Substitutions in a minibinder against a nitroreductase domain-containing protein

The target is a nitroreductase domain-containing protein from Piscirickettsiaceae.

Target sequence: MEKTFMQAMQDRYAVKAFKPETDIEPDTFEKILDVGRLSPSSFGLEPTRFLVVRDPAIRAELKAACGGQPQIDTCSELVVFVTVKEFDGITDYAKKQFGRWGLDDNAMQGVLNFYDSYISQFNEQTRPYWSGKQAYIALGNMMTAAQVFGIGSCPIEGFDKDQAMKALKLDAEQYDLHVIMALGEPADQARPKHRLPLTDLVTYL

Starting binder: GLEELIADLTGEERKMFEMAREFLKSLGMTKLSDQQIKNVYQSLMAMAYEANGGKPVSEAQFAAAMQKLFSLIQ

Backbone model:
Amino acid sequence: MEKTFMQAMQDRYAVKAFKPETDIEPDTFEKILDVGRLSPSSFGLEPTRFLVVRDPAIRAELKAACGGQPQIDTCSELVVFVTVKEFDGITDYAKKQFGRWGLDDNAMQGVLNFYDSYISQFNEQTRPYWSGKQAYIALGNMMTAAQVFGIGSCPIEGFDKDQAMKALKLDAEQYDLHVIMALGEPADQARPKHRLPLTDLVTYL
Amino acid sequence: GLEELIADLTGEERKMFEMAREFLKSLGMTKLSDQQIKNVYQSLMAMAYEANGGKPVSEAQFAAAMQKLFSLIQ
Repeated sequence: MEKTFMQAMQDRYAVKAFKPETDIEPDTFEKILDVGRLSPSSFGLEPTRFLVVRDPAIRAELKAACGGQPQIDTCSELVVFVTVKEFDGITDYAKKQFGRWGLDDNAMQGVLNFYDSYISQFNEQTRPYWSGKQAYIALGNMMTAAQVFGIGSCPIEGFDKDQAMKALKLDAEQYDLHVIMALGEPADQARPKHRLPLTDLVTYL
Repeated sequence: GLEELIADLTGEERKMFEMAREFLKSLGMTKLSDQQIKNVYQSLMAMAYEANGGKPVSEAQFAAAMQKLFSLIQ
């Protein structure tokens, strides 16, 4: 039975242990992935890629990169969020993505030159923070969608990036790795939420 | 330098070049090179020139091209 959005937000927590050998219905998992696909991105670039990791040897190496966290090898599905780097400048990637807009040649060149100016404000150190924002929007949507379907999730940031990239056999010249999401049936229990009151978080201007 | 980059522009074209600079600056892009600004300016001129049937571009037509580009990137 699907939960309401607010009910999912109240129930969702970072699951620290999953019931092993529990499967997510394939159609349900596809919907969670589709929520990621439908999430917004700057310029509609869609730089986020979702790597579904099912190979036990890769999960074992990822678990080591994540400090031994048991979610990695007990979850039903493991999704790694990366962003492509080919968007940096007037690249074939950028032309392909903007080409979907159906622009005439001059308008296309205008968008490409504007985009090139925009993206040039970042460098190798700051660009992953910008592209990571795109991946985290998808992550937030997907964790909530999972909870709507009664599926537990855990976002994992605590990993050694070099070790995780090596485990995934990812080329650092092509990808930035941002976050890992484990999905499955919880084997633990939620702790009480200790959210600040809205009055501490909201300012009207 | 900048004067070499815009040496071939008329007084009216230089004004439209500055309109492009202010457009980009108003969007928070305050650290662009003059060449980057020129690339955007040339694109806007091409858009406006085409929209004007291949005739000389006025400031108003350049401003319309800027608005069109802005709407495309939203």

All structures here are computed models, and the binding outcomes drawn from them are predictions, not measurements.

1. What does N39E do in the binder's third helix? Prediction: The variant scores below the start, which remains the working design. Asn39 forms a backbone hydrogen bond with target Asn113, whereas glutamate only grazes that residue, and binder Val40 loses its packing there too. The longer, charged side chain seems to unsettle the local fit.

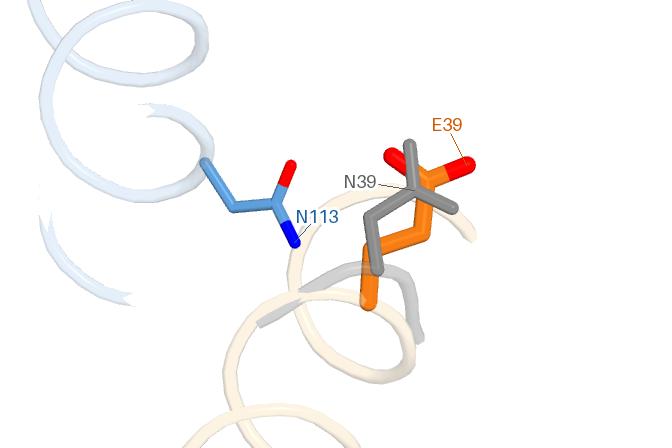
N39E beside target Asn113, with the old side chain in gray, the new one in orange and the target in blue. Throughout, dashed lines are the polar contacts of just the one model drawn; the description keeps to bonds found in a majority of the models.

2. How does M47R, farther along that helix, fare? Prediction: It comes out far behind. Met47 lies against target Asn106 and Ala107, but with arginine the binder cannot be placed reliably. This patch probably suits a flexible nonpolar chain better than a bulky charge that needs water or a partner.

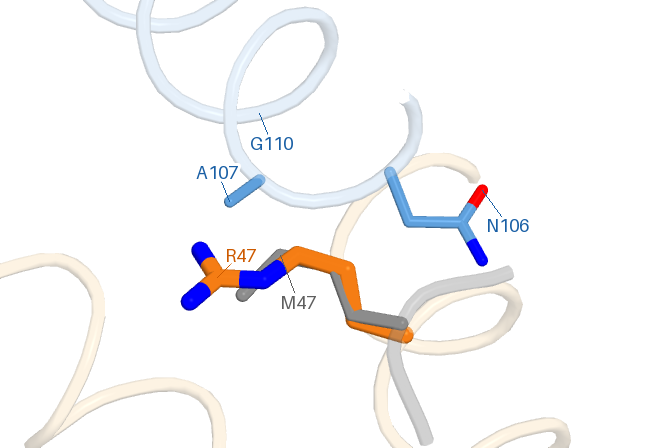
M47R with target Asn106, Ala107 and Gly110.

3. What follows from S43N/L69N, in the third and fourth helices? Prediction: The pair is predicted to destabilize the complex severely. Ser43 hydrogen-bonds to target Asn113, and binder Leu69 covers target Gly110 and Val111; the variant's contacts are uncertain. Crowding at 43 or a polar amide on a nonpolar surface at 69 could each be responsible.

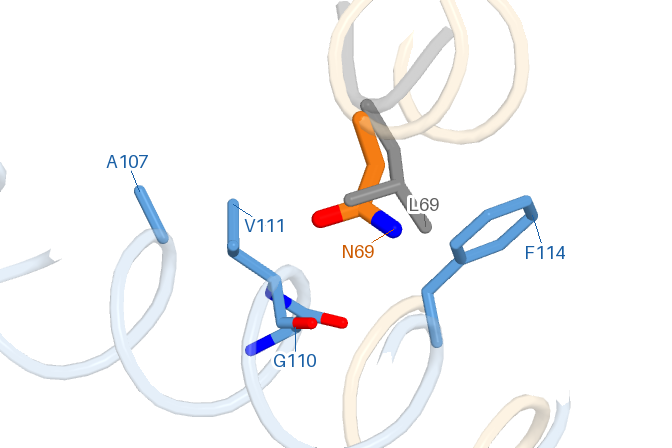
L69N, laid onto the earlier design's pose, with target Ala107, Gly110, Val111 and Phe114.

4. What happens with F23L/L24V in the second helix? Prediction: Predicted affinity decreases. Both original residues rest against target Phe114, and the variant has no dependable binding arrangement. The replacements are still hydrophobic but smaller, so they may cover the ring less fully.

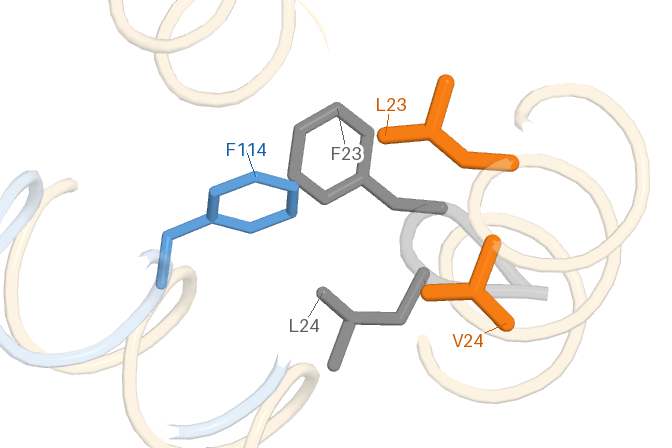
F23L/L24V around target Phe114.

5. How about L32E/E50K, in a loop and the third helix? Prediction: This variant scores below the working design, still the starting sequence. Leu32 meets target Ser117, while binder Glu50 hydrogen-bonds to target Asn106 near the negative Asp104. Lysine might relieve that repulsion, but the model is too unsure to show it, and either substitution could disrupt a useful contact.

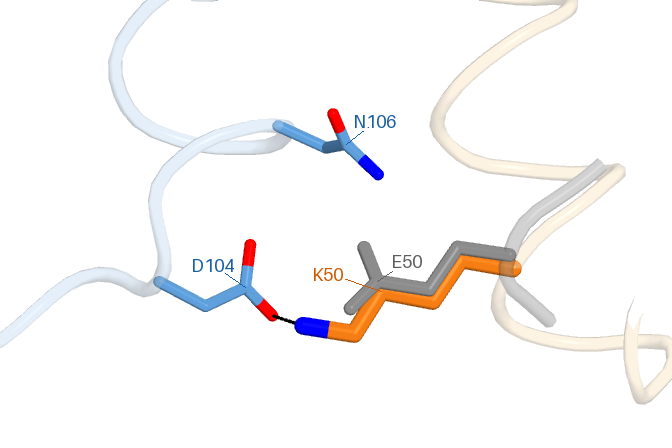
E50K near target Asp104 and Asn106.

6. What is the effect of F70L/I73V in the fourth helix? Prediction: The pair comes out ahead and enters the working design. Val73 keeps isoleucine's contacts with target Phe43 and Phe114 and adds Val111, while binder Asn39 gains packing against target Asn113. Position 70 makes no consistent target contact before or after. The helix may seat more closely, though neither substitution can be credited alone.

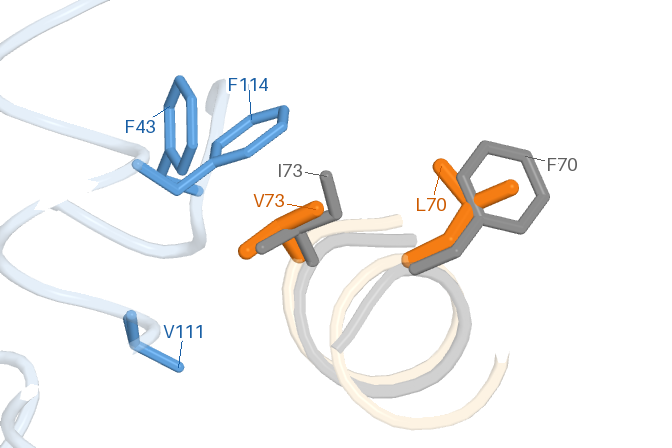
F70L/I73V with target Phe43, Val111 and Phe114.

7. Where does M29V/E50H, in the loop and third helix, leave the design? Prediction: Predicted affinity decreases sharply. Met29 in the working design spans target Phe114, Ser117, Tyr118 and Gln121, and valine misses Gln121. His50 only brushes target Asp104 and Asn106, without glutamate's hydrogen bond. Binder Ala46 also loses a backbone hydrogen bond to Asn106, and binder Leu69 leaves Phe114. Both substitutions may contribute.

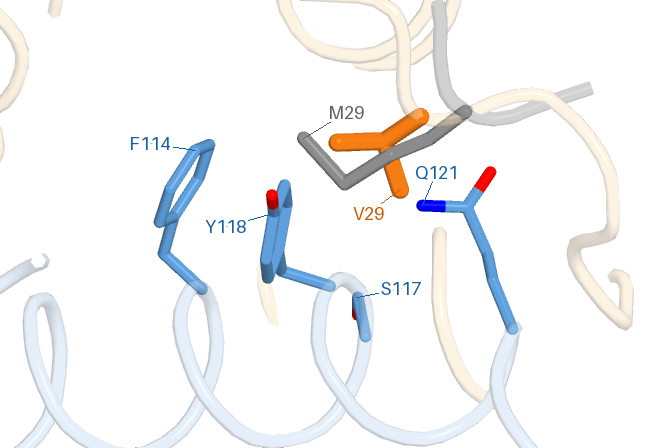
M29V with target Phe114, Ser117, Tyr118 and Gln121.

8. What does F23W do in the second helix? Prediction: It is predicted to stabilize the complex and is carried forward. Tryptophan sits against target Phe114 as phenylalanine does, and its broader ring plausibly covers more. Binder Thr30 gains a backbone hydrogen bond to target Gln121, and binder Gln36 a hydrogen bond to target Asp116, although the bond from binder Ala46 to target Asn106 disappears.

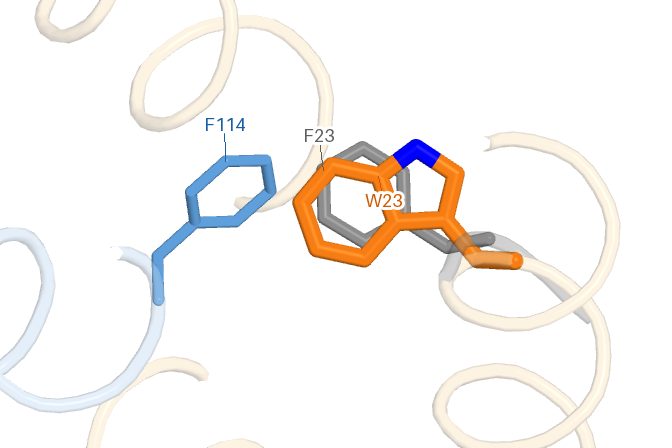
F23W beside target Phe114.

9. How does L27I/S43G, in the second and third helices, compare? Prediction: It scores far below the working design. Position 27 still contacts target Phe114, but Gly43 lacks serine's hydrogen bond to target Asn113 and merely skims the surface. Hydrogen bonds to target Gln121 and Asp116 vanish too, and new contacts elsewhere do not compensate. Losing the hydroxyl and putting flexible glycine in a helix are plausible causes, though Ile27 may share the blame.

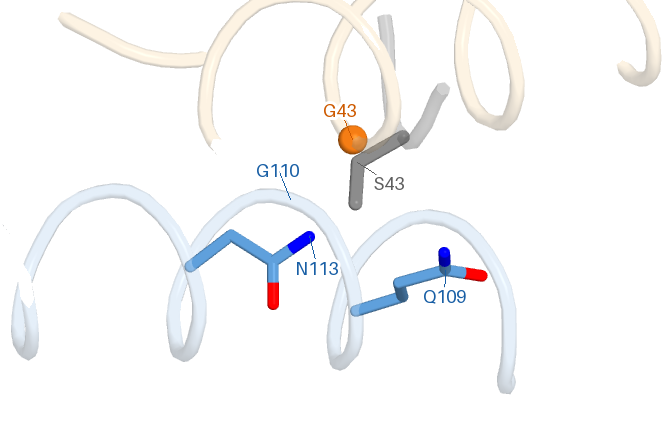
S43G with target Gln109, Gly110 and Asn113.

10. What comes of L32V/Y41F, in the loop and third helix? Prediction: Predicted affinity is about unchanged, and the pair is not kept. Valine touches target Ser117 as leucine does, and neither ring at binder position 41 engages the target consistently. These conservative substitutions appear to leave the interface intact.

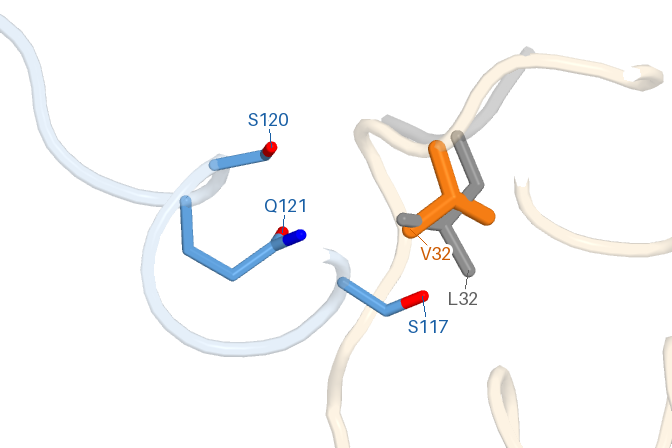
L32V with target Ser117, Ser120 and Gln121.

11. What does E50L do in the third helix? Prediction: It falls far behind the working design. Leucine removes the like charge near target Asp104, but it cannot replace the hydrogen bond to Asn106 and hardly reaches that residue. Binder Lys31 and Gln36 also lose their bonds to target Gln121 and Asp116, respectively. Glutamate's polar contact seems worth more than the repulsion costs.

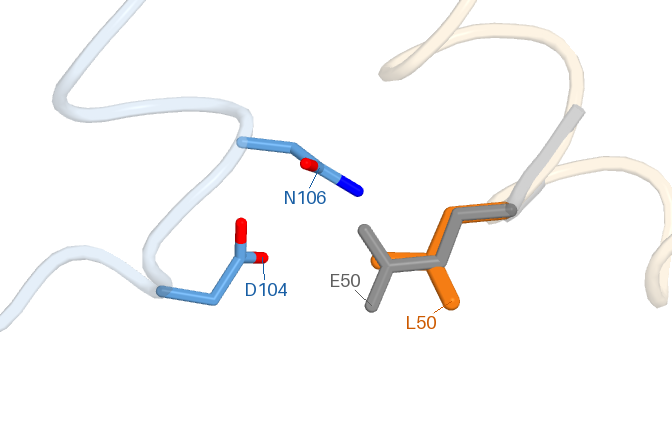
E50L near target Asp104 and Asn106.

12. How does the loop substitution M29V fare alone? Prediction: It is predicted to destabilize the complex greatly. Valine keeps target Ser117 and Tyr118 but loses Phe114 and Gln121, and the backbone hydrogen bonds from binder Thr30 and Lys31 to Gln121 break. Methionine's reach probably anchors the loop. This substitution is costly even without its partner from round 7.

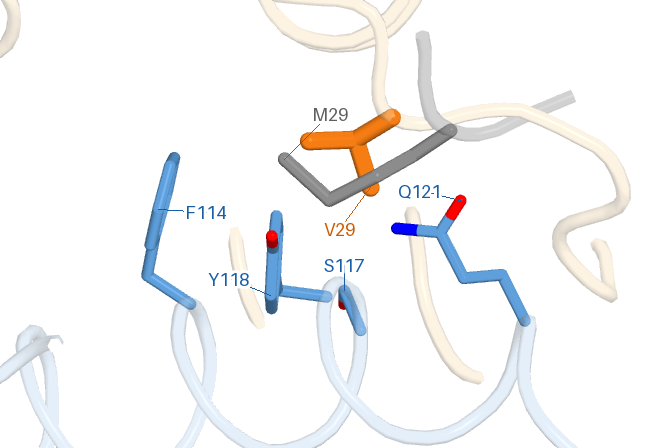
M29V with target Phe114, Ser117, Tyr118 and Gln121.

13. What happens with L24V/T30L, in the second helix and loop? Prediction: The variant scores far below the working design. Leu24 normally meets target Phe114, and binder Thr30 has a backbone hydrogen bond with target Gln121. The variant's placement is unreliable, so contacts cannot settle the cause. L24V also appears in round 4, which suggests that valine suits this helix poorly but does not prove it.

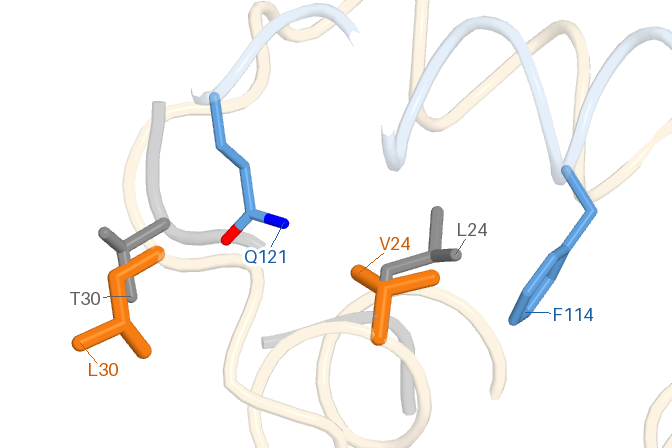
L24V/T30L with target Phe114 and Gln121.

14. What is the effect of E50W in the third helix? Prediction: Predicted affinity decreases. Despite its size, tryptophan makes only glancing contact with target Asn106, where glutamate forms a hydrogen bond. As in round 11, binder Lys31 and Gln36 lose their bonds to target Gln121 and Asp116. Bulk appears to be no substitute for the polar contact.

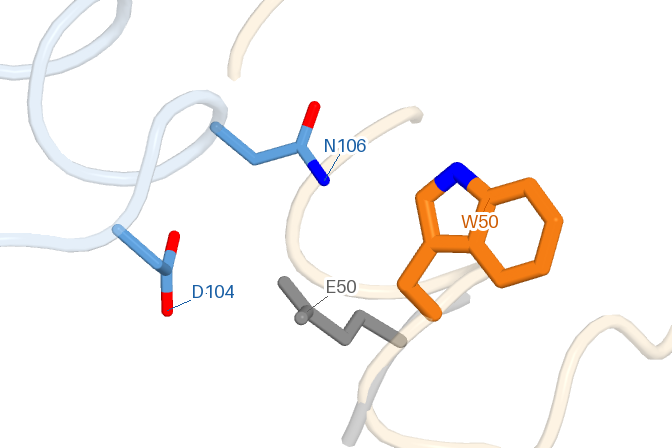
E50W near target Asp104 and Asn106.

15. How does L32V/Q36K, in the loop and third helix, compare? Prediction: It scores above the working design and replaces it. Val32 retains the contact with target Ser117. Binder Gln36 hydrogen-bonds to target Asp116 and Ser120, whereas lysine lies against both and forms a salt bridge with Asp116. Since the pair containing L32V changes little in round 10, the charge pairing is the likelier cause, though Q36K is not tested alone.

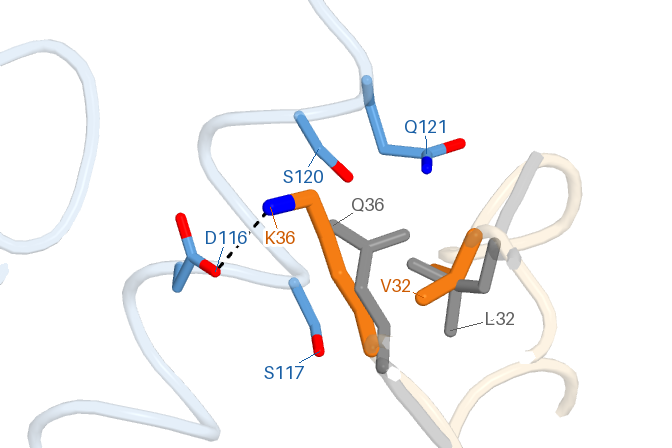
L32V/Q36K with target Asp116, Ser117, Ser120 and Gln121.

The best design carries F23W/L32V/Q36K/F70L/I73V and comes out far ahead of the start in the prediction, with a confidently modelled interface.

Final binder: GLEELIADLTGEERKMFEMAREWLKSLGMTKVSDQKIKNVYQSLMAMAYEANGGKPVSEAQFAAAMQKLLSLVQ

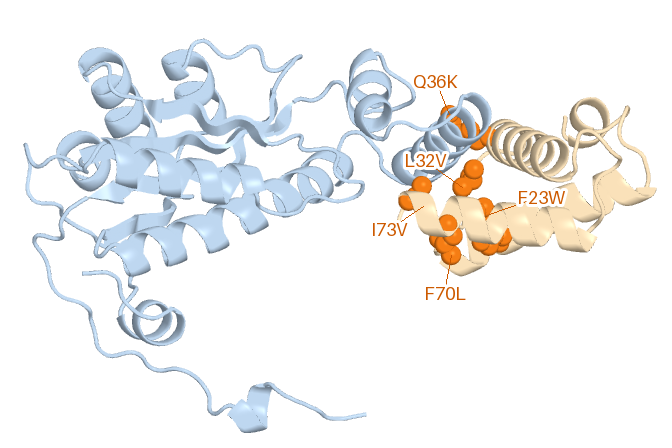
The whole final complex, with the target in pale blue, the binder in pale orange and side chains that differ from the start as orange spheres.

The predictions favor a binder that surrounds target Phe114 with hydrophobic side chains: a large aromatic at 23, leucines at 24, 27 and 69, a long methionine at 29 and a compact valine at 73, tested together with Leu70. Binder Leu72 extends this surface over target Leu103 and Val111, and binder Met47 covers target Asn106 and Ala107. Leucine or valine appears acceptable at 32.

Around that core, they favor specific polar partners: binder Lys36 for target Asp116, binder Asn39 and Ser43 for target Asn113, binder Glu50 for target Asn106, and backbone hydrogen bonds linking loop positions 30 and 31 to target Gln121. They argue against valine at 29, glutamate at 39, arginine at 47 and hydrophobic replacements at 50. Less conclusively, because the evidence comes from paired substitutions, they discourage shrinking 23 and 24, replacing Ser43 or making 69 polar.